Substitutions in a minibinder against a bacterial FlgD/Vpr Ig-like domain

The target was a bacterial FlgD/Vpr Ig-like domain-containing protein, possibly just one domain of it. The site was a largely hydrophobic patch of strands and neighbouring loops.

Target sequence: MPGGKGPESHGIASLDRFTLGQNQPNPFNPLTRIQYRVGNDQMVVHSNLEIYNILGQRVKTLVNEPKTSGIHEIIWDGKDENGEEVASGIYFYRLTAGDYSETKTMLLLR

Starting binder: DIETVPITIPLGPDADADAQYRALAARHRREIARSEADKVRFDIRLIDPNGNVMEGDMTVEKQ

Modelled complex:
């Protein structure tokens, strides 16, 4: 069986690059910007960006929707799904889209 | 130049987020003070009680 790419993503230059950027600012209080890239210029890819605490518990889902190819940005305001401020600490953020998955870490200092 | 510090955090079934944060902050502070590099990159590996692994990295500039 061929690898994890479908025919629709085939043959387009610069097209399959997915990236997850380091948040900025880092450390942050309480606003930080996360930039990411969705590959394949001719596809919409369902993308998920989630925040986890140091116990591995999900804190917030920032993105859970189809995204066009290209550069995207999202802001996290240091609040959980209930709108409550989370504590100072180390948080993971994970981008998944198709077969792509990458996780980075950020430091919230109130 | 950049020095990379791997950190593994195994969580027990009664793990405490505040205690884990304080331990990691102390480790972070010690490694930054020790390092002579311009930047320190922490490669953090979290292992939850079920054995699931979450890995992420973070880079801190020394001042």

The 63-residue binder set its helix and an adjoining loop against target Ile54, Leu55, Gly89 and Ile90. Its second strand covered target Phe92, and its third paired with the target's backbone at Thr105. All structures and binding changes here were computed, and none was observed experimentally. Each variant was compared with the parent sequence, meaning the best design up to then, and every substitution was in the binder.

The first variant changed leucine 46 to isoleucine and valine 60 to leucine. Leu46, in the second strand, had rested on target Ile54 and Phe92, while Val60, in the third, had no lasting contact. Predicted binding was improved, and both were carried forward. Ile46 kept Phe92, Leu60 reached target Asn26, and binder Met54 picked up target Gly56. Leucine's extra length or isoleucine's preference for strands may have helped.

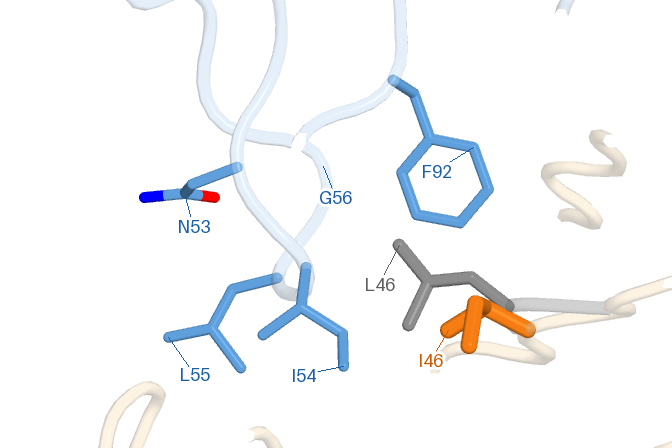
Leucine 46 to isoleucine near target Ile54 and Phe92, with the old side chain gray, the new one orange and the target blue. These views use one predicted model apiece and draw its polar contacts as dashes; a bond that most other predictions lack is treated as absent in the text.

Next, isoleucine 47 went to threonine and methionine 58 to asparagine. Ile47 had no stable target contact, whereas Met58 lay against target Thr105 and Met106. The variant came out behind in the prediction, with no reliable placement on the target. A short polar amide probably replaced methionine's packing poorly, although Thr47 could also have unsettled the fold.

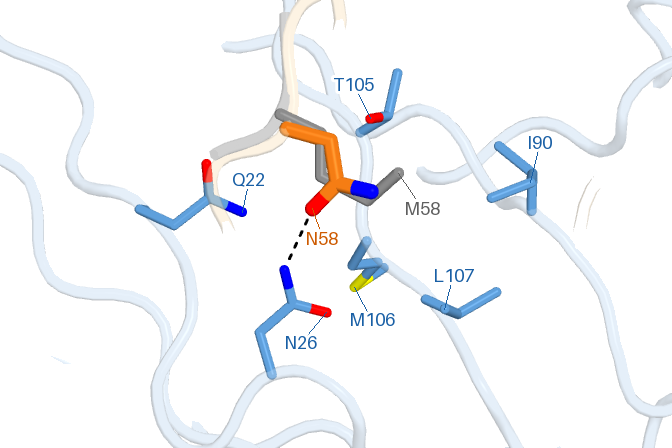
Methionine 58 to asparagine beside target Thr105, Met106 and Leu107.

Tyrosine 21 to phenylalanine was paired with leucine 60 to lysine. From the helix, Tyr21 had touched target Ser88, Gly89 and Ile90, and Leu60 had touched Asn26. Predicted binding was reduced, and the docking became uncertain. Either the missing hydroxyl or the new charge might have been responsible.

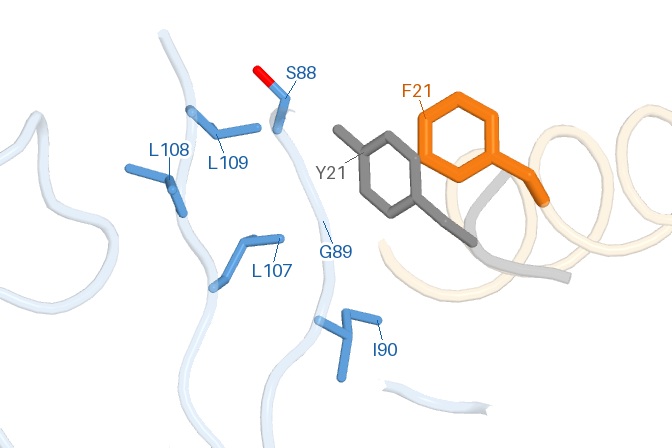
Tyrosine 21 to phenylalanine, overlaid on the parent's pose near target Ser88, Gly89 and Ile90.

Another variant took alanine 17 to leucine and isoleucine 46 to leucine. Ala17 in the helix had met target Leu55, and Ile46 had met Phe92. This design was predicted to bind more weakly. It had no dependable pose, so crowding near Leu55 was only a guess at the cause.

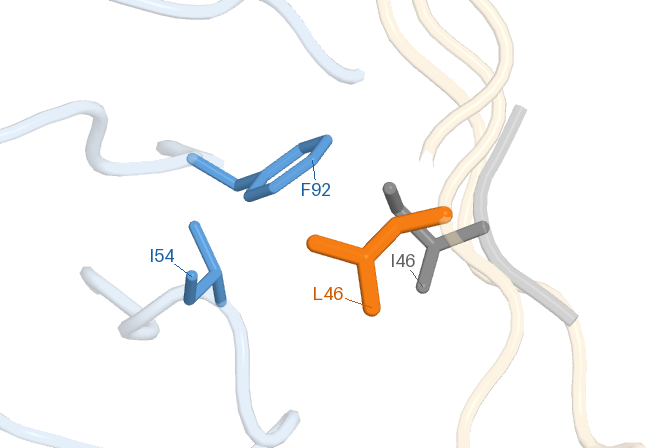
Isoleucine 46 to leucine next to target Ile54 and Phe92.

Tyrosine 21 to phenylalanine was then combined with aspartate 57 to isoleucine. Tyr21 lay along target residues 88 to 90. Asp57, in the third strand, formed a salt bridge with target Lys104 and a backbone hydrogen bond with Thr105, though it sat near the like charge of Glu102. Predicted binding fell sharply, and no convincing complex emerged. Isoleucine cannot pair with a lysine's charge, which plausibly contributed.

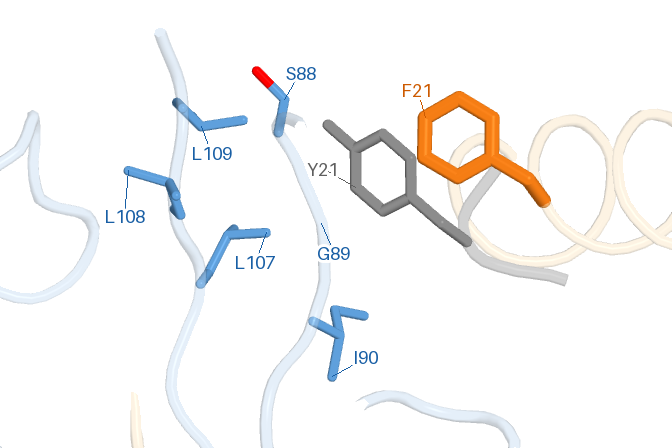
Tyrosine 21 to phenylalanine, superimposed on the parent's pose beside target Ser88, Gly89 and Ile90.

Alanine 15 to histidine came with isoleucine 46 to leucine. Ala15, in a loop, had only grazed target Leu55, while Ile46 sat on Phe92. The pair was expected to reduce affinity greatly. The binder's position was left unresolved, so contacts offered no explanation.

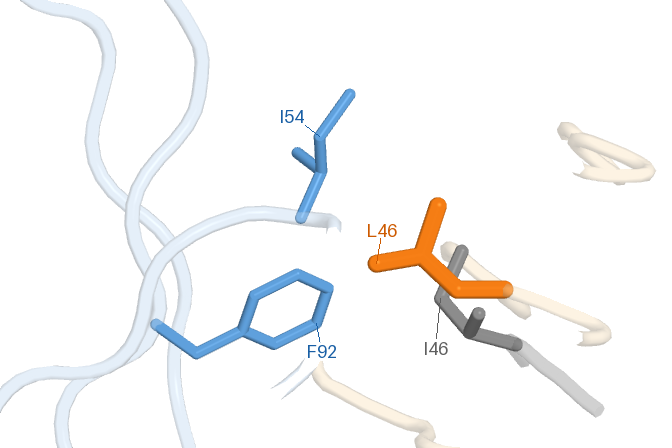
Isoleucine 46 to leucine, shown with target Ile54 and Phe92.

In the third strand, glutamate 55 became arginine and glycine 56 became isoleucine. Both had brushed target Phe92 and Thr103, and the glycine also Lys104 and Thr105. The variant came out far behind in the prediction and lacked a trustworthy pose. A branched side chain may not have fitted where the backbones approached, and the charge reversal was another suspect.

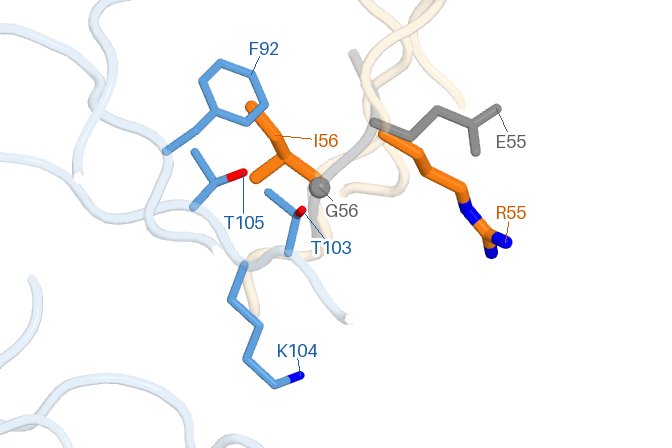
Glycine 56 to isoleucine and glutamate 55 to arginine, laid over the parent's pose by target Phe92 and Thr103 to Thr105.

The next variant changed alanine 17 to glutamate, glycine 56 to alanine and aspartate 57 to asparagine. The old residues had, respectively, touched target Leu55, skimmed the target strand around Thr105, and paired with Lys104 and Thr105. Predicted binding was greatly reduced, with no credible docking. A charge beside a leucine, a methyl at the strand junction and a neutralized aspartate were all possible causes.

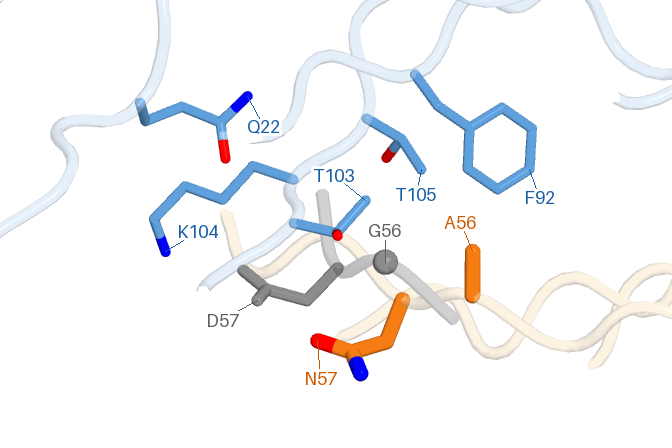
Aspartate 57 to asparagine and glycine 56 to alanine near target Phe92, Lys104 and Thr105.

Leucine 11 to methionine, in a loop, accompanied alanine 17 to leucine. Both original residues had leaned on target Leu55. The modelled interface deteriorated. Both replacements reached target Ile54 as well as Leu55, and binder Tyr21 also gained Ile54, so the contacts did not account for the decline.

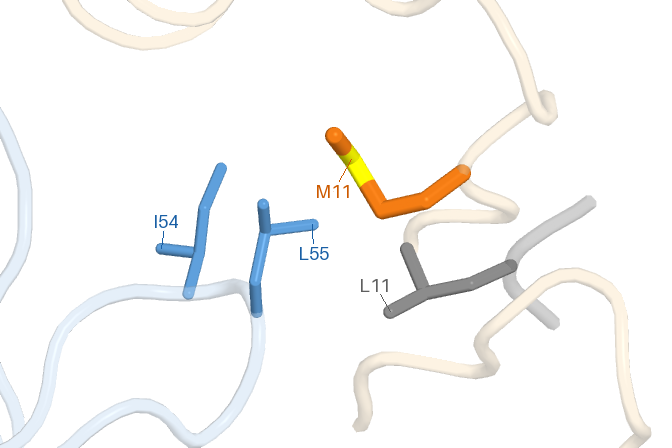
Leucine 11 to methionine against target Ile54 and Leu55.

On the helix, tyrosine 21 went to asparagine and alanine 23 to lysine. Tyr21 had covered target Ser88, Gly89 and Ile90, and Ala23 had no persistent contact. Predicted binding was greatly improved, and this became the parent sequence. Asn21 nestled against target Ile54, Gly89 and Ile90, hydrogen bonding to the Ile90 backbone and to Tyr91, while Lys23 made no steady contact. Binder Asp18, Ala25 and His28 gained target Ala87, Ser88 and Ile90, respectively, although Asp57 lost its salt bridge. The compact amide probably let the helix settle closer while satisfying a backbone polar group, but it was never tested alone.

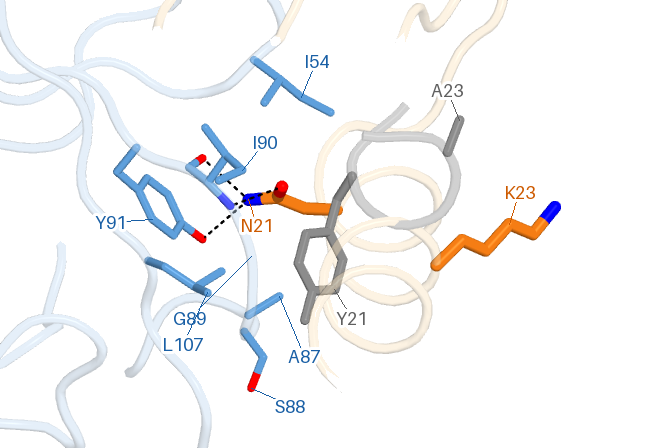
Tyrosine 21 to asparagine and alanine 23 to lysine, with target Ile54, Gly89, Ile90 and Tyr91.

Alanine 25 to serine was tried with isoleucine 46 to leucine. Ala25 had touched target Ser88, and Ile46 now spanned Ile54 and Phe92. The variant was predicted to bind much more weakly. Leu46 kept both partners, but Ser25 lost its contact and binder Asn21 lost its bond to target Tyr91. Serine, being polar and less suited to helices, may have loosened this stretch.

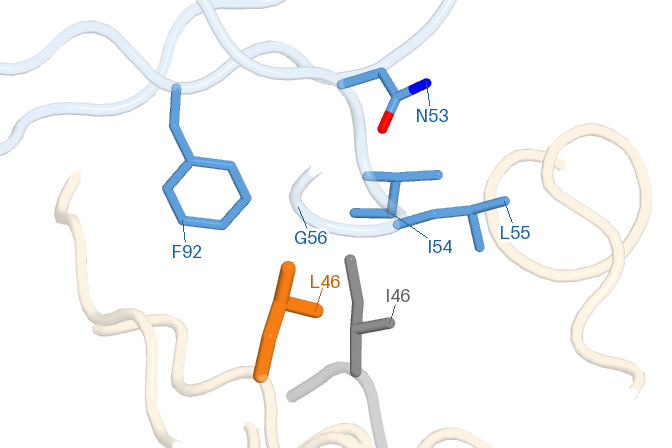
Isoleucine 46 to leucine among target Ile54, Leu55 and Phe92.

A further helix variant changed leucine 24 to alanine, alanine 25 to isoleucine and histidine 28 to isoleucine. Leu24 had contacted target Ile90, Ala25 had met Ser88, and His28 had lain on Ile90 and Leu107. The set was expected to enhance affinity, and all three were kept. Ile25 reached target Leu107 and Leu109, Ile28 held Ile90, and Ala24 only skimmed Ile54 and Ile90. Moving hydrophobic bulk toward the target's leucines seemingly outweighed the loss of Asn21's bond to Tyr91.

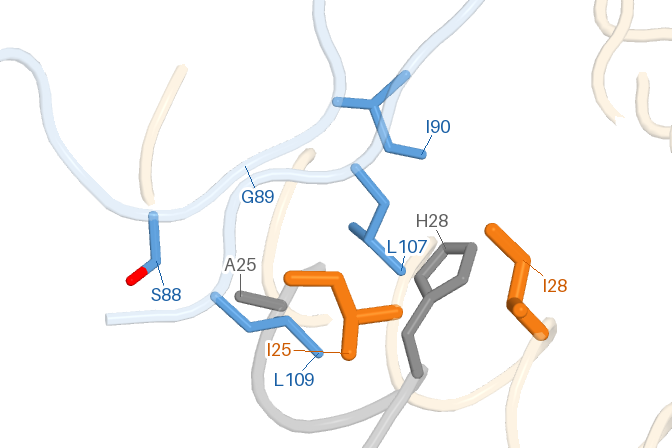
Alanine 25 to isoleucine and histidine 28 to isoleucine facing target Ile90, Leu107 and Leu109.

Glutamine 20 to leucine, in the helix, was joined by isoleucine 46 to leucine. Gln20 had rested on target Ile54, and Ile46 on Phe92. Predicted binding was essentially unchanged, so the parent sequence stayed. Leu20 kept Ile54, and Leu46 touched both Ile54 and Phe92. This suggested that leucine at 46 was tolerable here, though the substitutions could have offset each other.

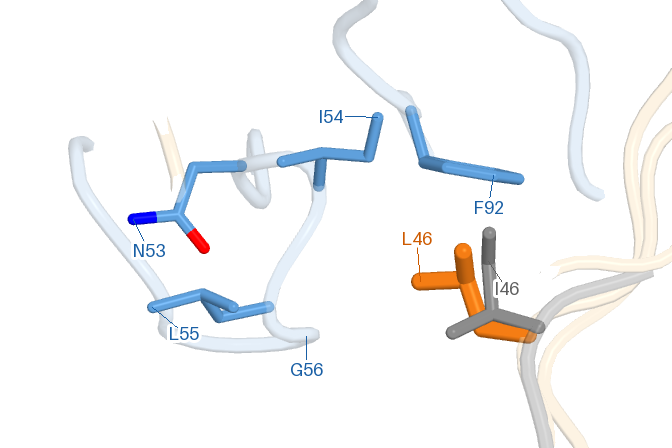
Isoleucine 46 to leucine alongside target Ile54 and Phe92.

Then alanine 24 became lysine and isoleucine 28 became leucine. Ala24 had lightly touched target Ile54 and Ile90, and Ile28 had pressed on Ile90. The modelled interface deteriorated badly. Lys24 merely grazed Ile90, and Leu28 added target Leu107 while binder Ile25 lost it. Binder Gly56 also lost a backbone hydrogen bond to target Thr105. A charge beside hydrophobic residues was a likely cost, as was reshuffled helix packing.

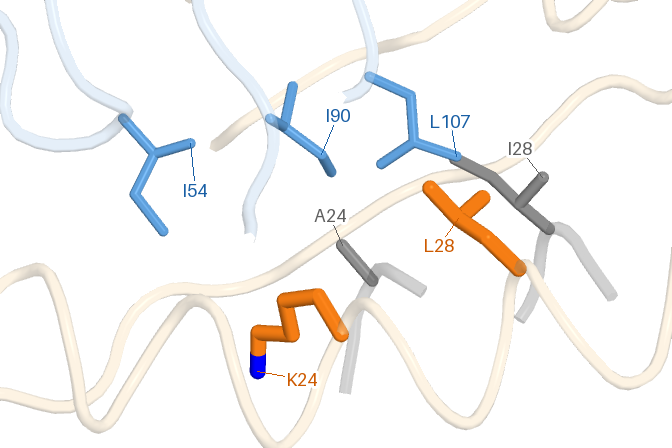
Isoleucine 28 to leucine and alanine 24 to lysine near target Ile54, Ile90 and Leu107.

Arginine 34 to lysine came with methionine 54 to leucine. Arg34, in the helix, had no lasting contact, while Met54, in the third strand, lay on target Tyr52, Gly56 and Phe92. The prediction put this variant about level, and it was not adopted. Leu54 retained both aromatic partners, so either hydrophobic side chain apparently served.

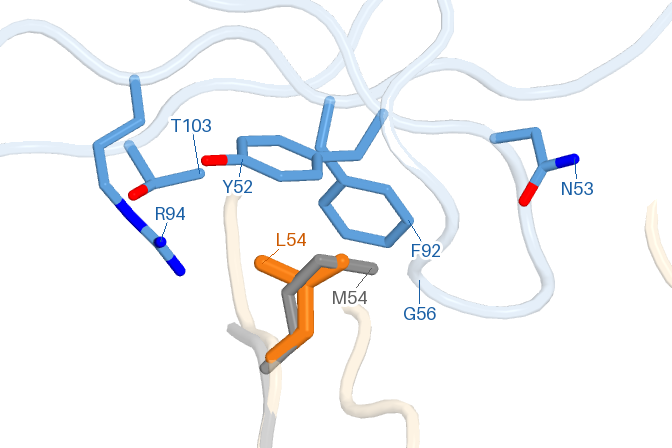
Methionine 54 to leucine beside target Tyr52, Gly56 and Phe92.

Asparagine 21 to histidine was combined with aspartate 57 to serine. Asn21 had touched target Ile54 and Gly89 and bonded to the Ile90 backbone. Asp57, besides bonding to Thr105, again had its salt bridge with Lys104. The variant came out behind in the prediction. His21 kept the hydrogen bond and touched more of the target, but binder Ile25 lost target Leu107. Ser57 kept the Thr105 bonds without the salt bridge. The lost charge pair or a helix shifted by the larger ring could have explained the result.

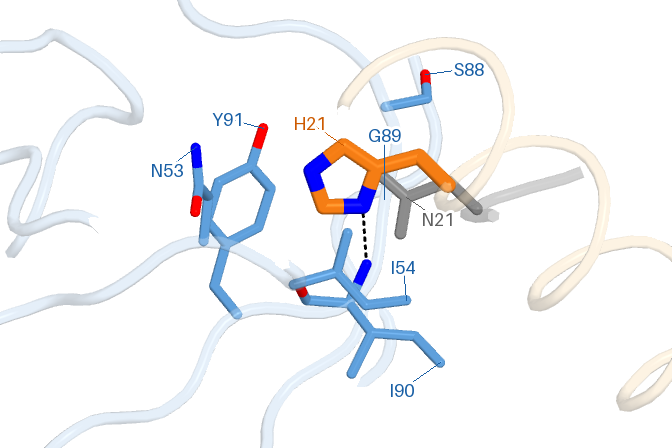
Asparagine 21 to histidine near target Ile54, Gly89, Ile90 and Tyr91.

The best design overall carried Asn21, Lys23, Ala24, Ile25, Ile28, Ile46 and Leu60. It had a confidently modelled interface and was predicted to bind far more tightly than the starting binder.

Final binder: DIETVPITIPLGPDADADAQNRKAIARIRREIARSEADKVRFDIRIIDPNGNVMEGDMTLEKQ

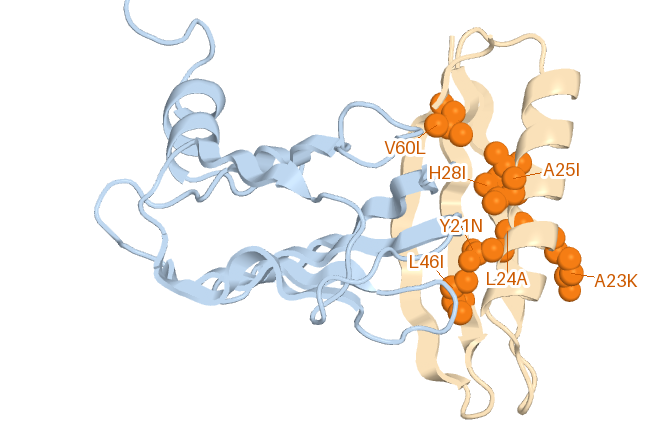
The final complex, with the target pale blue, the binder pale orange and side chains that differ from the start as orange spheres.

The predictions favored hydrophobic cover anchored by hydrogen bonds to the target's backbone. In the binder's helix, that meant a compact polar Asn21 at target Ile90, a small Ala24, and isoleucines at 25 and 28 over target Leu107, Leu109 and Ile90. Binder Ile9, Leu11, Ala17 and Gln20 covered target Ile54 and Leu55. Target Phe92 suited aliphatic residues at binder positions 44, 46 and 54. The third strand fared best with Gly56 and an acidic Asp57 facing target Thr105 and Lys104, followed by hydrophobic Met58 and Leu60.

The predictions argued against enlarging binder Ala17 or Gly56, replacing Asp57, putting lysine at 24 or 60, or making 25 or 58 polar. Since substitutions always came in combination, these cautions were inferences, and extra contacts alone did not guarantee better predicted binding.